Substitutions in an antibody Fv against a bacterial transcriptional regulator

The target was a bacterial transcriptional regulator, possibly one domain of it, with this sequence: MASSEFSAQAIRIFKALSDPTRYQMVRMLLNCNELGCVEFEKAFELSKPAMSHHYRVLENAGLLSSRKEGAYVYFRLDKERLERFLPGFDQAHL

The starting Fv, numbered sequentially along its heavy (H:) and light (L:) chains, was: VH: EVQLVESGGGLVQPGGSLRLSCAASGFDIGNYNIHWVRQAPGKGLEWVASINPFVDVKYYADSVKGRFTISADTSKNTAYLQMNSLRAEDTAVYYCARDYYLSGGRFDYWGQGTLVTVSS VL: DIQMTQSPSSLSASVGDRVTITCRASQSIRSGLAWYQQKPGKAPKLLIYSASRLQSGVPSRFSGSRSGTDFTLTISSLQPEDFATYYCQQNYGNKYTFGQGTKVEIK

Predicted starting complex, target first:
Amino acid sequence: MASSEFSAQAIRIFKALSDPTRYQMVRMLLNCNELGCVEFEKAFELSKPAMSHHYRVLENAGLLSSRKEGAYVYFRLDKERLERFLPGFDQAHL
Amino acid sequence: EVQLVESGGGLVQPGGSLRLSCAASGFDIGNYNIHWVRQAPGKGLEWVASINPFVDVKYYADSVKGRFTISADTSKNTAYLQMNSLRAEDTAVYYCARDYYLSGGRFDYWGQGTLVTVSS
Amino acid sequence: DIQMTQSPSSLSASVGDRVTITCRASQSIRSGLAWYQQKPGKAPKLLIYSASRLQSGVPSRFSGSRSGTDFTLTISSLQPEDFATYYCQQNYGNKYTFGQGTKVEIK
Repeated sequence: MASSEFSAQAIRIFKALSDPTRYQMVRMLLNCNELGCVEFEKAFELSKPAMSHHYRVLENAGLLSSRKEGAYVYFRLDKERLERFLPGFDQAHL
Repeated sequence: EVQLVESGGGLVQPGGSLRLSCAASGFDIGNYNIHWVRQAPGKGLEWVASINPFVDVKYYADSVKGRFTISADTSKNTAYLQMNSLRAEDTAVYYCARDYYLSGGRFDYWGQGTLVTVSS
Repeated sequence: DIQMTQSPSSLSASVGDRVTITCRASQSIRSGLAWYQQKPGKAPKLLIYSASRLQSGVPSRFSGSRSGTDFTLTISSLQPEDFATYYCQQNYGNKYTFGQGTKVEIK
């Protein structure tokens, strides 16, 4: 009986995914274990501050996590969380 | 049903080239990672290359980087491994495999393999 | 570079035995590990993914577990069809590494 807590988290996820850029970022990560910031910058041709906004929104929704390796940042999608709140999201694109 | 069929193996001299094909049926390769894994006679499995056709991102093992190129033609539902500057140590059975896209590294379907022999 | 140390390299066992095979990762890979079975002349077959999840159609006598960077494949009661070579595979990053394999032979 945590329906209100579930709804609050779901709304945060829906808001994060309502942007075309962030939606595509999630799709790119569905078939990857991780992607570096360089790959996202190539795909979208956005400034680093603009990309940082998108990373932050997805991270705040709990969909994206990051790690550093030297000067490079790598991102991973929480696929289990995505499936919990959006069952079959991956299959909608097959 | 889901199938992967490799072809293009054979005997080649050192320094030569071969192109392997992995014809897929029962699924659209544009939605899955495709991998090449090789096995030298009497030896273990070695991952060689991967392609994510959705975003056209490619990864290679250090042992083949710069010599091998993985690609996909989604209109033919076929992946390829172009092998250049072949060496004796590249002699192996080459498998292609599909990666189940939610799990990463879940190679749930494999082809039968195609033998590449690099010998003088 | 993530290295996988698989042990033992071979073992002999009888039908009905409990068999345990281990892999150790050189760094944390979380649950990014799969187990494959390979019989001579055949392609590998996926048994376990995400360290402990059983692939569809694989008998329940197979199980996987994780303790830190140590991963274990267990066959609870070995059957005649289980004599094969077993490989672990790390899949945490975008470059994959297989263990060197464990050959399970008839005693």

All structures and effects on binding described here were computed rather than measured.

Round 1 paired H:F107L with L:K95I, and predicted binding was reduced. Neither original residue, in CDR-H3 and CDR-L3 respectively, had made a consistent contact with the target. The variant could not be placed on the target with confidence, so contacts did not explain the loss, and the starting design remained the baseline.

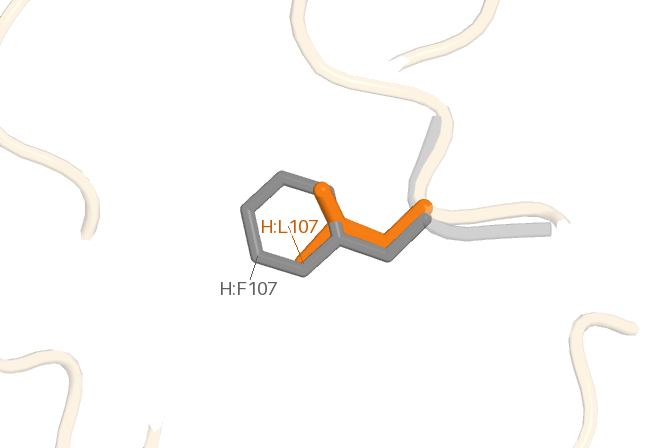
Close-up of H:F107L, with the old side chain gray and the new one orange; target residues are blue in these views, but none lies near enough to appear here. Here and below, any dashes link polar atoms that lie close in one sampled model; only those that persist from model to model count as bonds in the text.

Round 2 introduced H:N31D and H:S103R, a combination that underperformed in silico. H:N31 in CDR-H1 had only grazed target N31, while H:S103 in CDR-H3 had no regular partner. Each substitution added a charge, but no reliable complex emerged to show where those charges went. Neither could be blamed individually, and both were dropped.

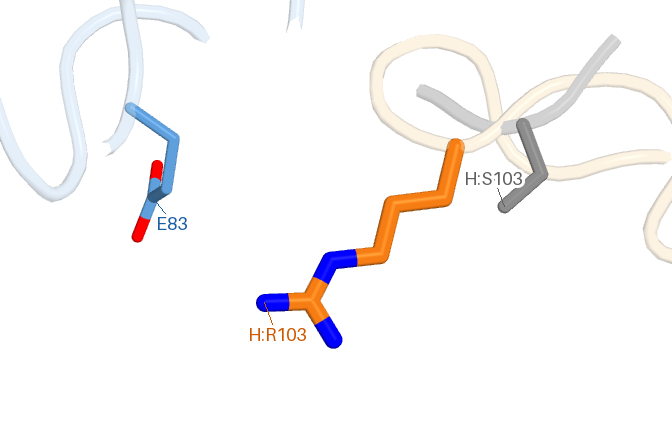
Close-up of H:S103R with target E83.

In round 3, H:Y100W and L:Y96M were together predicted to be damaging. The tyrosines had sat at the fringe of the interface, H:Y100 brushing target Q91 and L:Y96 brushing target N33. A larger ring at one site or the loss of a ring at the other might have disturbed the CDR3 loops, but the variant's placement was too uncertain to tell. The baseline stood.

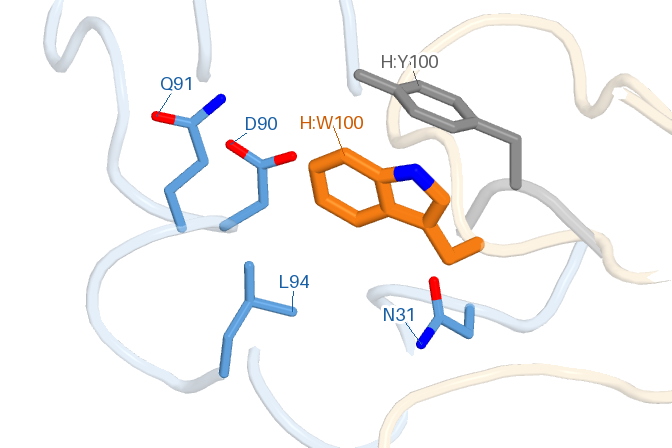
Close-up of H:Y100W with target N31, D90, Q91 and L94.

Round 4 combined H:Y32K with H:G105P, and predicted binding was improved. Neither position had engaged the target consistently before. Afterwards, H:K32 in CDR-H1 lightly touched target N31 and L94, and H:P105 in CDR-H3 lightly touched target N33. The clearer changes lay elsewhere: H:V57 came to rest against target E39, and L:Y96 formed a hydrogen bond to target N33. In exchange, H:Y101 left target L94, and L:N94 lost its hydrogen bond to the backbone of target E34.

This pattern suggested a small resettling of the whole interface. Proline restricts a backbone that glycine leaves flexible, so a stiffer CDR-H3 was one possible cause, although the lysine might equally have contributed. Both substitutions entered the baseline.

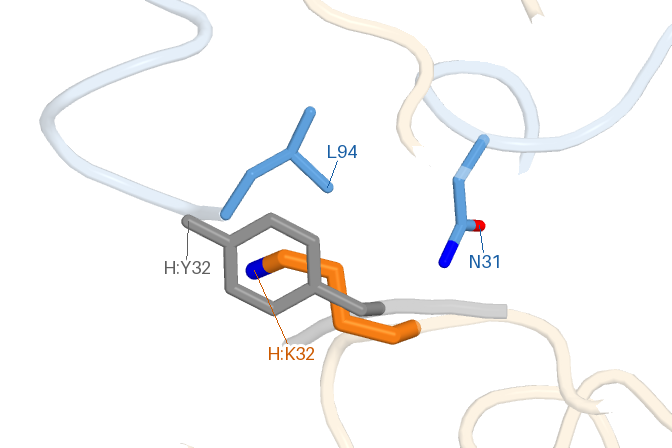
Close-up of H:Y32K with target N31 and L94.

For L:R53Y with L:G93S, in round 5, the predicted effect was negative. L:R53 in CDR-L2 had no lasting contact, whereas the backbone of L:G93 in CDR-L3 had hydrogen-bonded to target N33. A backbone bond can survive a substitution, but glycine allows conformations that other residues adopt poorly, so serine might have distorted the loop. With two changes and no dependable model of the complex, this remained a conjecture. The pair was discarded.

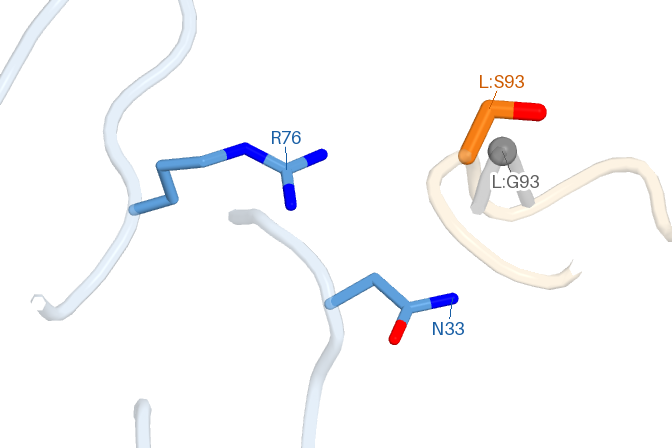
Close-up of L:G93S with target N33 and R76.

Round 6 made the single substitution H:Y59R, which was predicted to be severely damaging. This CDR-H2 tyrosine had made only glancing contact with target E34. An arginine near a glutamate might seem a natural match, yet the variant had no well-defined binding position. The tyrosine's slight contact did not account for so large a loss, and its ring may instead have supported the surrounding loops. H:Y59 was retained.

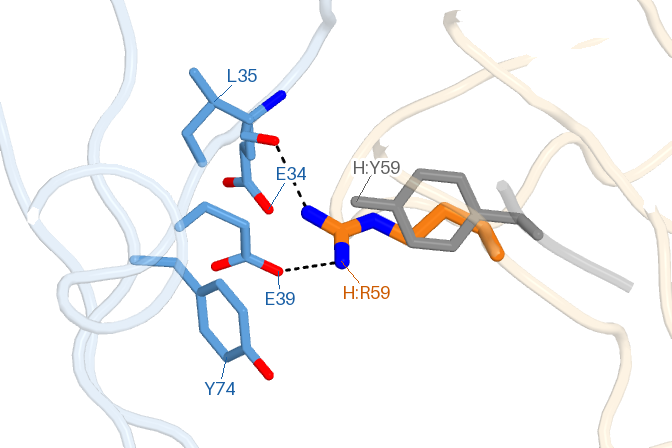
Close-up of H:Y59R with target E34, L35, E39 and Y74.

In round 7, H:F54T and H:Y101S were jointly predicted to be tolerated, with essentially no change. H:F54 in CDR-H2 had lain against the helical target residues R27 and M28, and the smaller threonine kept no regular contact. H:Y101 in CDR-H3 had rested on target N31 and C32, while the serine instead used its backbone to hydrogen-bond to target K79. The neighboring H:L102 also gained packing against target L30.

The new contacts may have offset the removal of the aromatic rings, which evidently were not indispensable in this combination. With no gain, the baseline kept both rings.

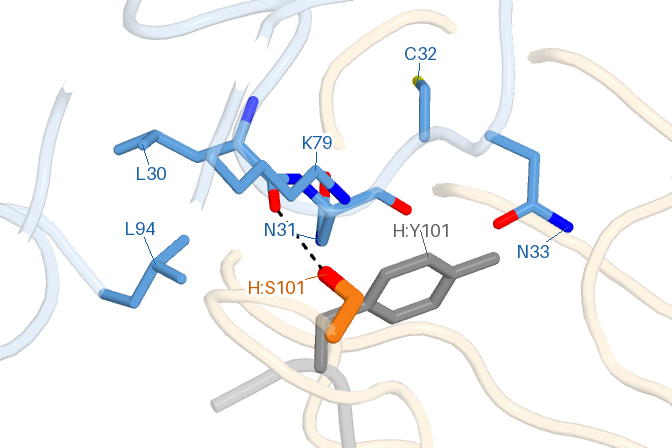
Close-up of H:Y101S with target L30, N31, C32, N33, K79 and L94.

Round 8 brought H:V55T together with H:Y59W, and predicted binding was sharply reduced. H:V55 had nestled against target M28 and L35, a hydrophobic patch. Threonine has nearly the shape of valine but replaces a methyl group with a hydroxyl, which is costly to bury without a partner. Tryptophan at H:59, where tyrosine had skimmed target E34, kept an aromatic ring but enlarged it.

No trustworthy complex was obtained, and either change could have been responsible. Taken with round 6, the result was consistent with a need for tyrosine itself at H:59. Neither substitution was kept.

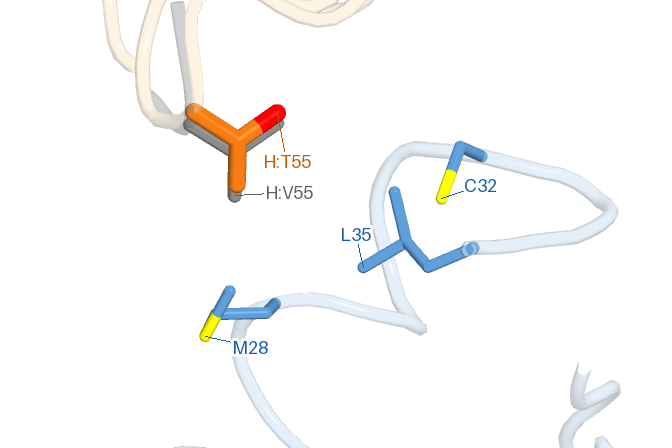
Close-up of H:V55T with target M28, C32 and L35.

Round 9 tested H:N33S with H:K58T, and this variant outperformed the baseline in silico. H:N33 in CDR-H1 had hydrogen-bonded to the backbone of target N31, which the shorter serine only just reached. Position H:58 in CDR-H2 had no consistent contact as either lysine or threonine. The contacts therefore did not explain the gain, though they showed that a design can give up a hydrogen bond and still improve overall. Both substitutions were carried forward.

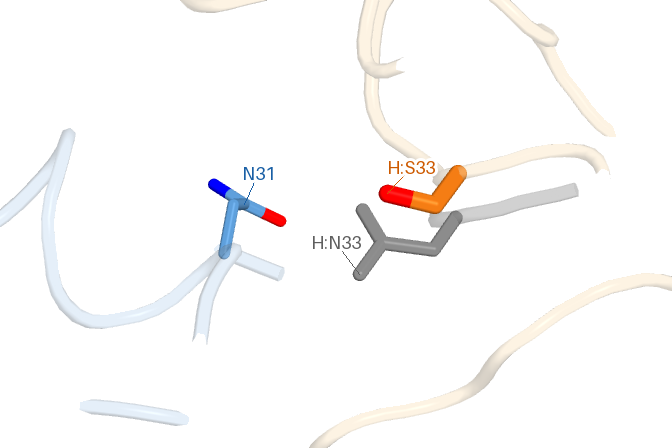
Close-up of H:N33S with target N31.

Round 10 applied H:S103R alone, and it was predicted to be advantageous. The serine had made only a marginal contact with target D90. Arginine formed salt bridges with target E83 and D90, both in helical parts of the target. Its long side chain and broad, positively charged guanidinium group suit a site with neighboring carboxylates, which probably explained the gain.

The same substitution had been part of the unfavorable pair in round 2. That loss may have come from H:N31D, or the arginine may have needed the changes adopted since. H:R103 joined the baseline.

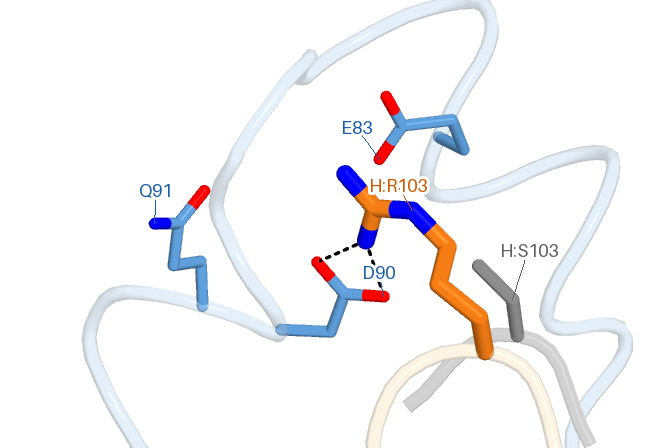
Close-up of H:S103R with target E83, D90 and Q91.

Round 11 changed CDR-L3 with L:Y92P and L:N94S, and the predicted effect was strongly negative. L:Y92 had made backbone hydrogen bonds to target N33 and R76, and had also packed against R76, a strand residue. L:N94 had only skimmed target N33 and E34. Proline lacks both an aromatic ring and an amide hydrogen, and it constrains the backbone, making it a plausible culprit. However, the variant could not be positioned reliably and the serine was not tested separately. The baseline was unchanged.

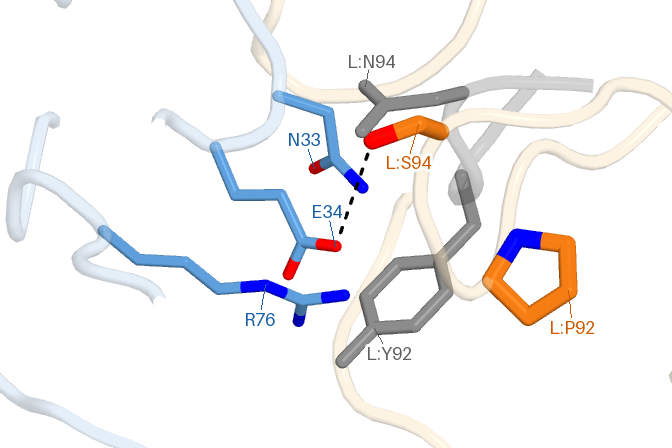
Close-up of L:Y92P and L:N94S with target N33, E34 and R76.

With H:K32R and L:N94D in round 12, predicted binding was greatly reduced. H:K32 had no steady partner in this baseline, and arginine added only a faint touch on target N31. At L:94, the light contacts of asparagine gave way to an aspartate pressed against target E34. This put negative charges side by side, and their repulsion was the likelier explanation, although the arginine could not be cleared. Both were rejected.

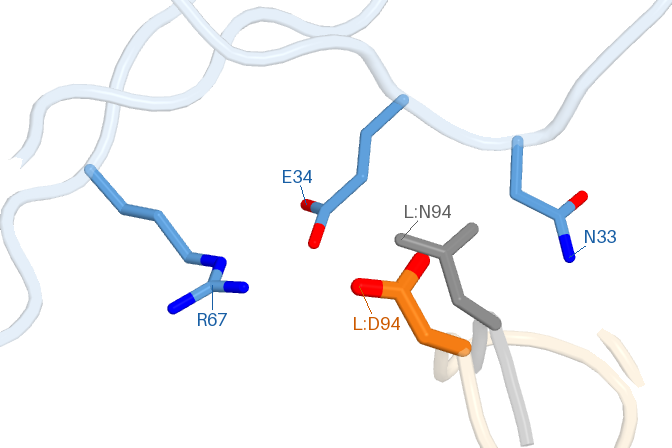
Close-up of L:N94D with target N33, E34 and R67.

Round 13 made L:Y92W alone, which underperformed in silico. Tryptophan preserved the packing and the backbone hydrogen bond with target R76, but the backbone bond to target N33 disappeared. In the other chain, H:L102 lost its packing on target L94. The bulkier ring may have shifted the Fv enough to loosen both sites. As with proline earlier, the replacement seemed unable to do everything tyrosine did, and L:Y92 stayed.

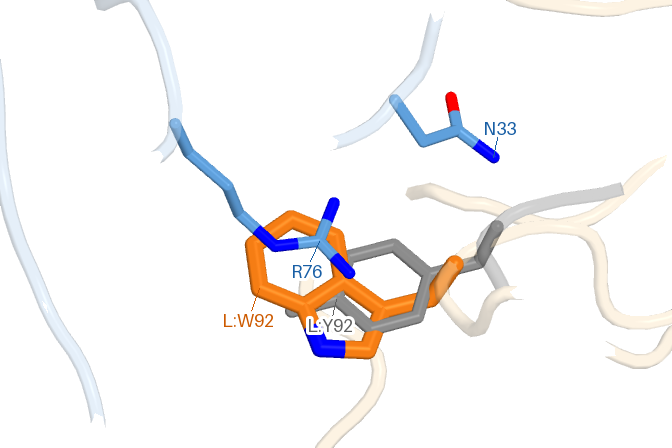
Close-up of L:Y92W with target N33 and R76.

In round 14, H:P53T left predicted binding about unchanged. Neither proline nor threonine at this CDR-H2 position engaged the target consistently, and the loop apparently did not depend on the rigidity of proline. The substitution offered no advantage and was not adopted.

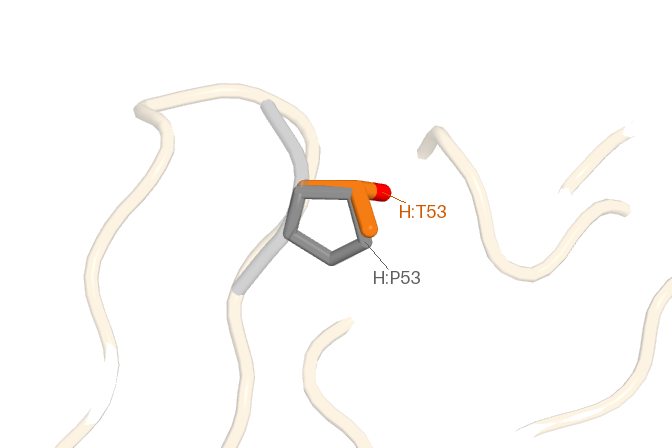
Close-up of H:P53T, with no target residue near enough to be drawn.

Round 15 paired H:S33K with H:L102R, and the combination was predicted to be highly damaging. Lysine at H:33 grazed target N31, much as serine had. H:L102 had packed against target D90, Q91 and L94. Arginine kept the packing on D90 and Q91, adding a salt bridge to the former and a hydrogen bond to the latter, but it lost target L94. H:V55 also gained contact with target C32.

The added contacts thus came with a much poorer prediction. Possible reasons included the loss of leucine-against-leucine packing, the cost of stripping water from charged groups, and crowding of positive charges beside H:K32 and H:R103. The two substitutions could not be separated, and neither was retained.

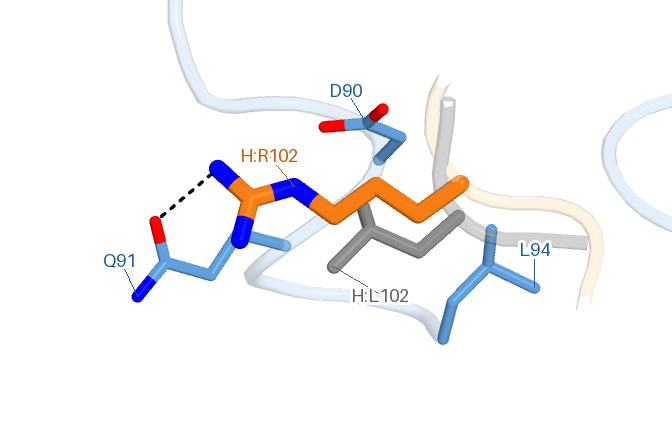
Close-up of H:L102R with target D90, Q91 and L94.

Round 16 combined H:T58K with L:N94D, and the variant underperformed badly in silico. H:T58, which reverted to its original lysine, had no regular contact, while L:N94 had lightly touched target N33 and E34. No convincing complex was produced. The aspartate was common to this loss and that of round 12, which strengthened the suspicion of repulsion from target E34, though it was never tested alone. The baseline was kept.

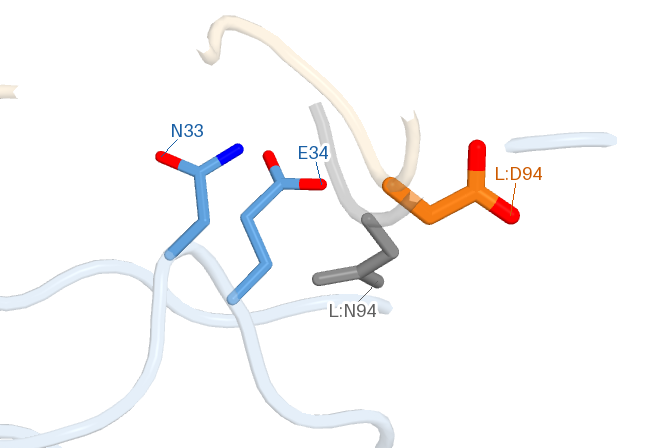
Close-up of L:N94D with target N33 and E34.

The best design was the baseline established in round 10, carrying H:Y32K, H:N33S, H:K58T, H:S103R and H:G105P with an unaltered light chain. Its predicted binding was far better than that of the start, and its interface was modelled with moderate confidence. Its sequences were: VH: EVQLVESGGGLVQPGGSLRLSCAASGFDIGNKSIHWVRQAPGKGLEWVASINPFVDVTYYADSVKGRFTISADTSKNTAYLQMNSLRAEDTAVYYCARDYYLRGPRFDYWGQGTLVTVSS VL: DIQMTQSPSSLSASVGDRVTITCRASQSIRSGLAWYQQKPGKAPKLLIYSASRLQSGVPSRFSGSRSGTDFTLTISSLQPEDFATYYCQQNYGNKYTFGQGTKVEIK

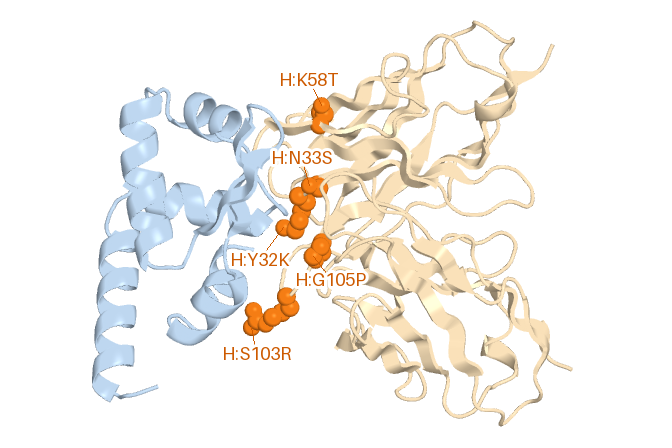
The whole final complex, with the target pale blue, the binder pale orange and the side chains that differ from the start shown as orange spheres.

The predictions favored a long, positively charged side chain at H:103, bridging target E83 and D90, which was the only gain traced to a single substitution. Beside it, they favored keeping the hydrophobic H:L102 against target D90, Q91 and L94. CDR-H2 supplied a hydrogen bond from H:N52 to the backbone of target N31, nonpolar packing of H:V55 on target M28 and L35 and of H:V57 on target E39, and a salt bridge from H:D56 to target K42. Of these, only H:V55 was varied, and only in a pair. The rings of H:F54 and H:Y101 lay on the target surface spanning M28 to C32 but appeared replaceable together.

In the light chain, the predictions favored preserving the backbone from L:N91 to L:G93, which hydrogen-bonded to target N33, with tyrosine at L:92 also holding target R76. They supported keeping tyrosine at H:59 and, as pairs, H:K32 with H:P105 and H:S33 with H:T58. They argued against arginine at H:59 and tryptophan at L:92. On the weaker evidence of paired substitutions, they also discouraged a negative charge at L:94, proline at L:92, a polar residue at H:55, and further positive charges at H:33 and H:102.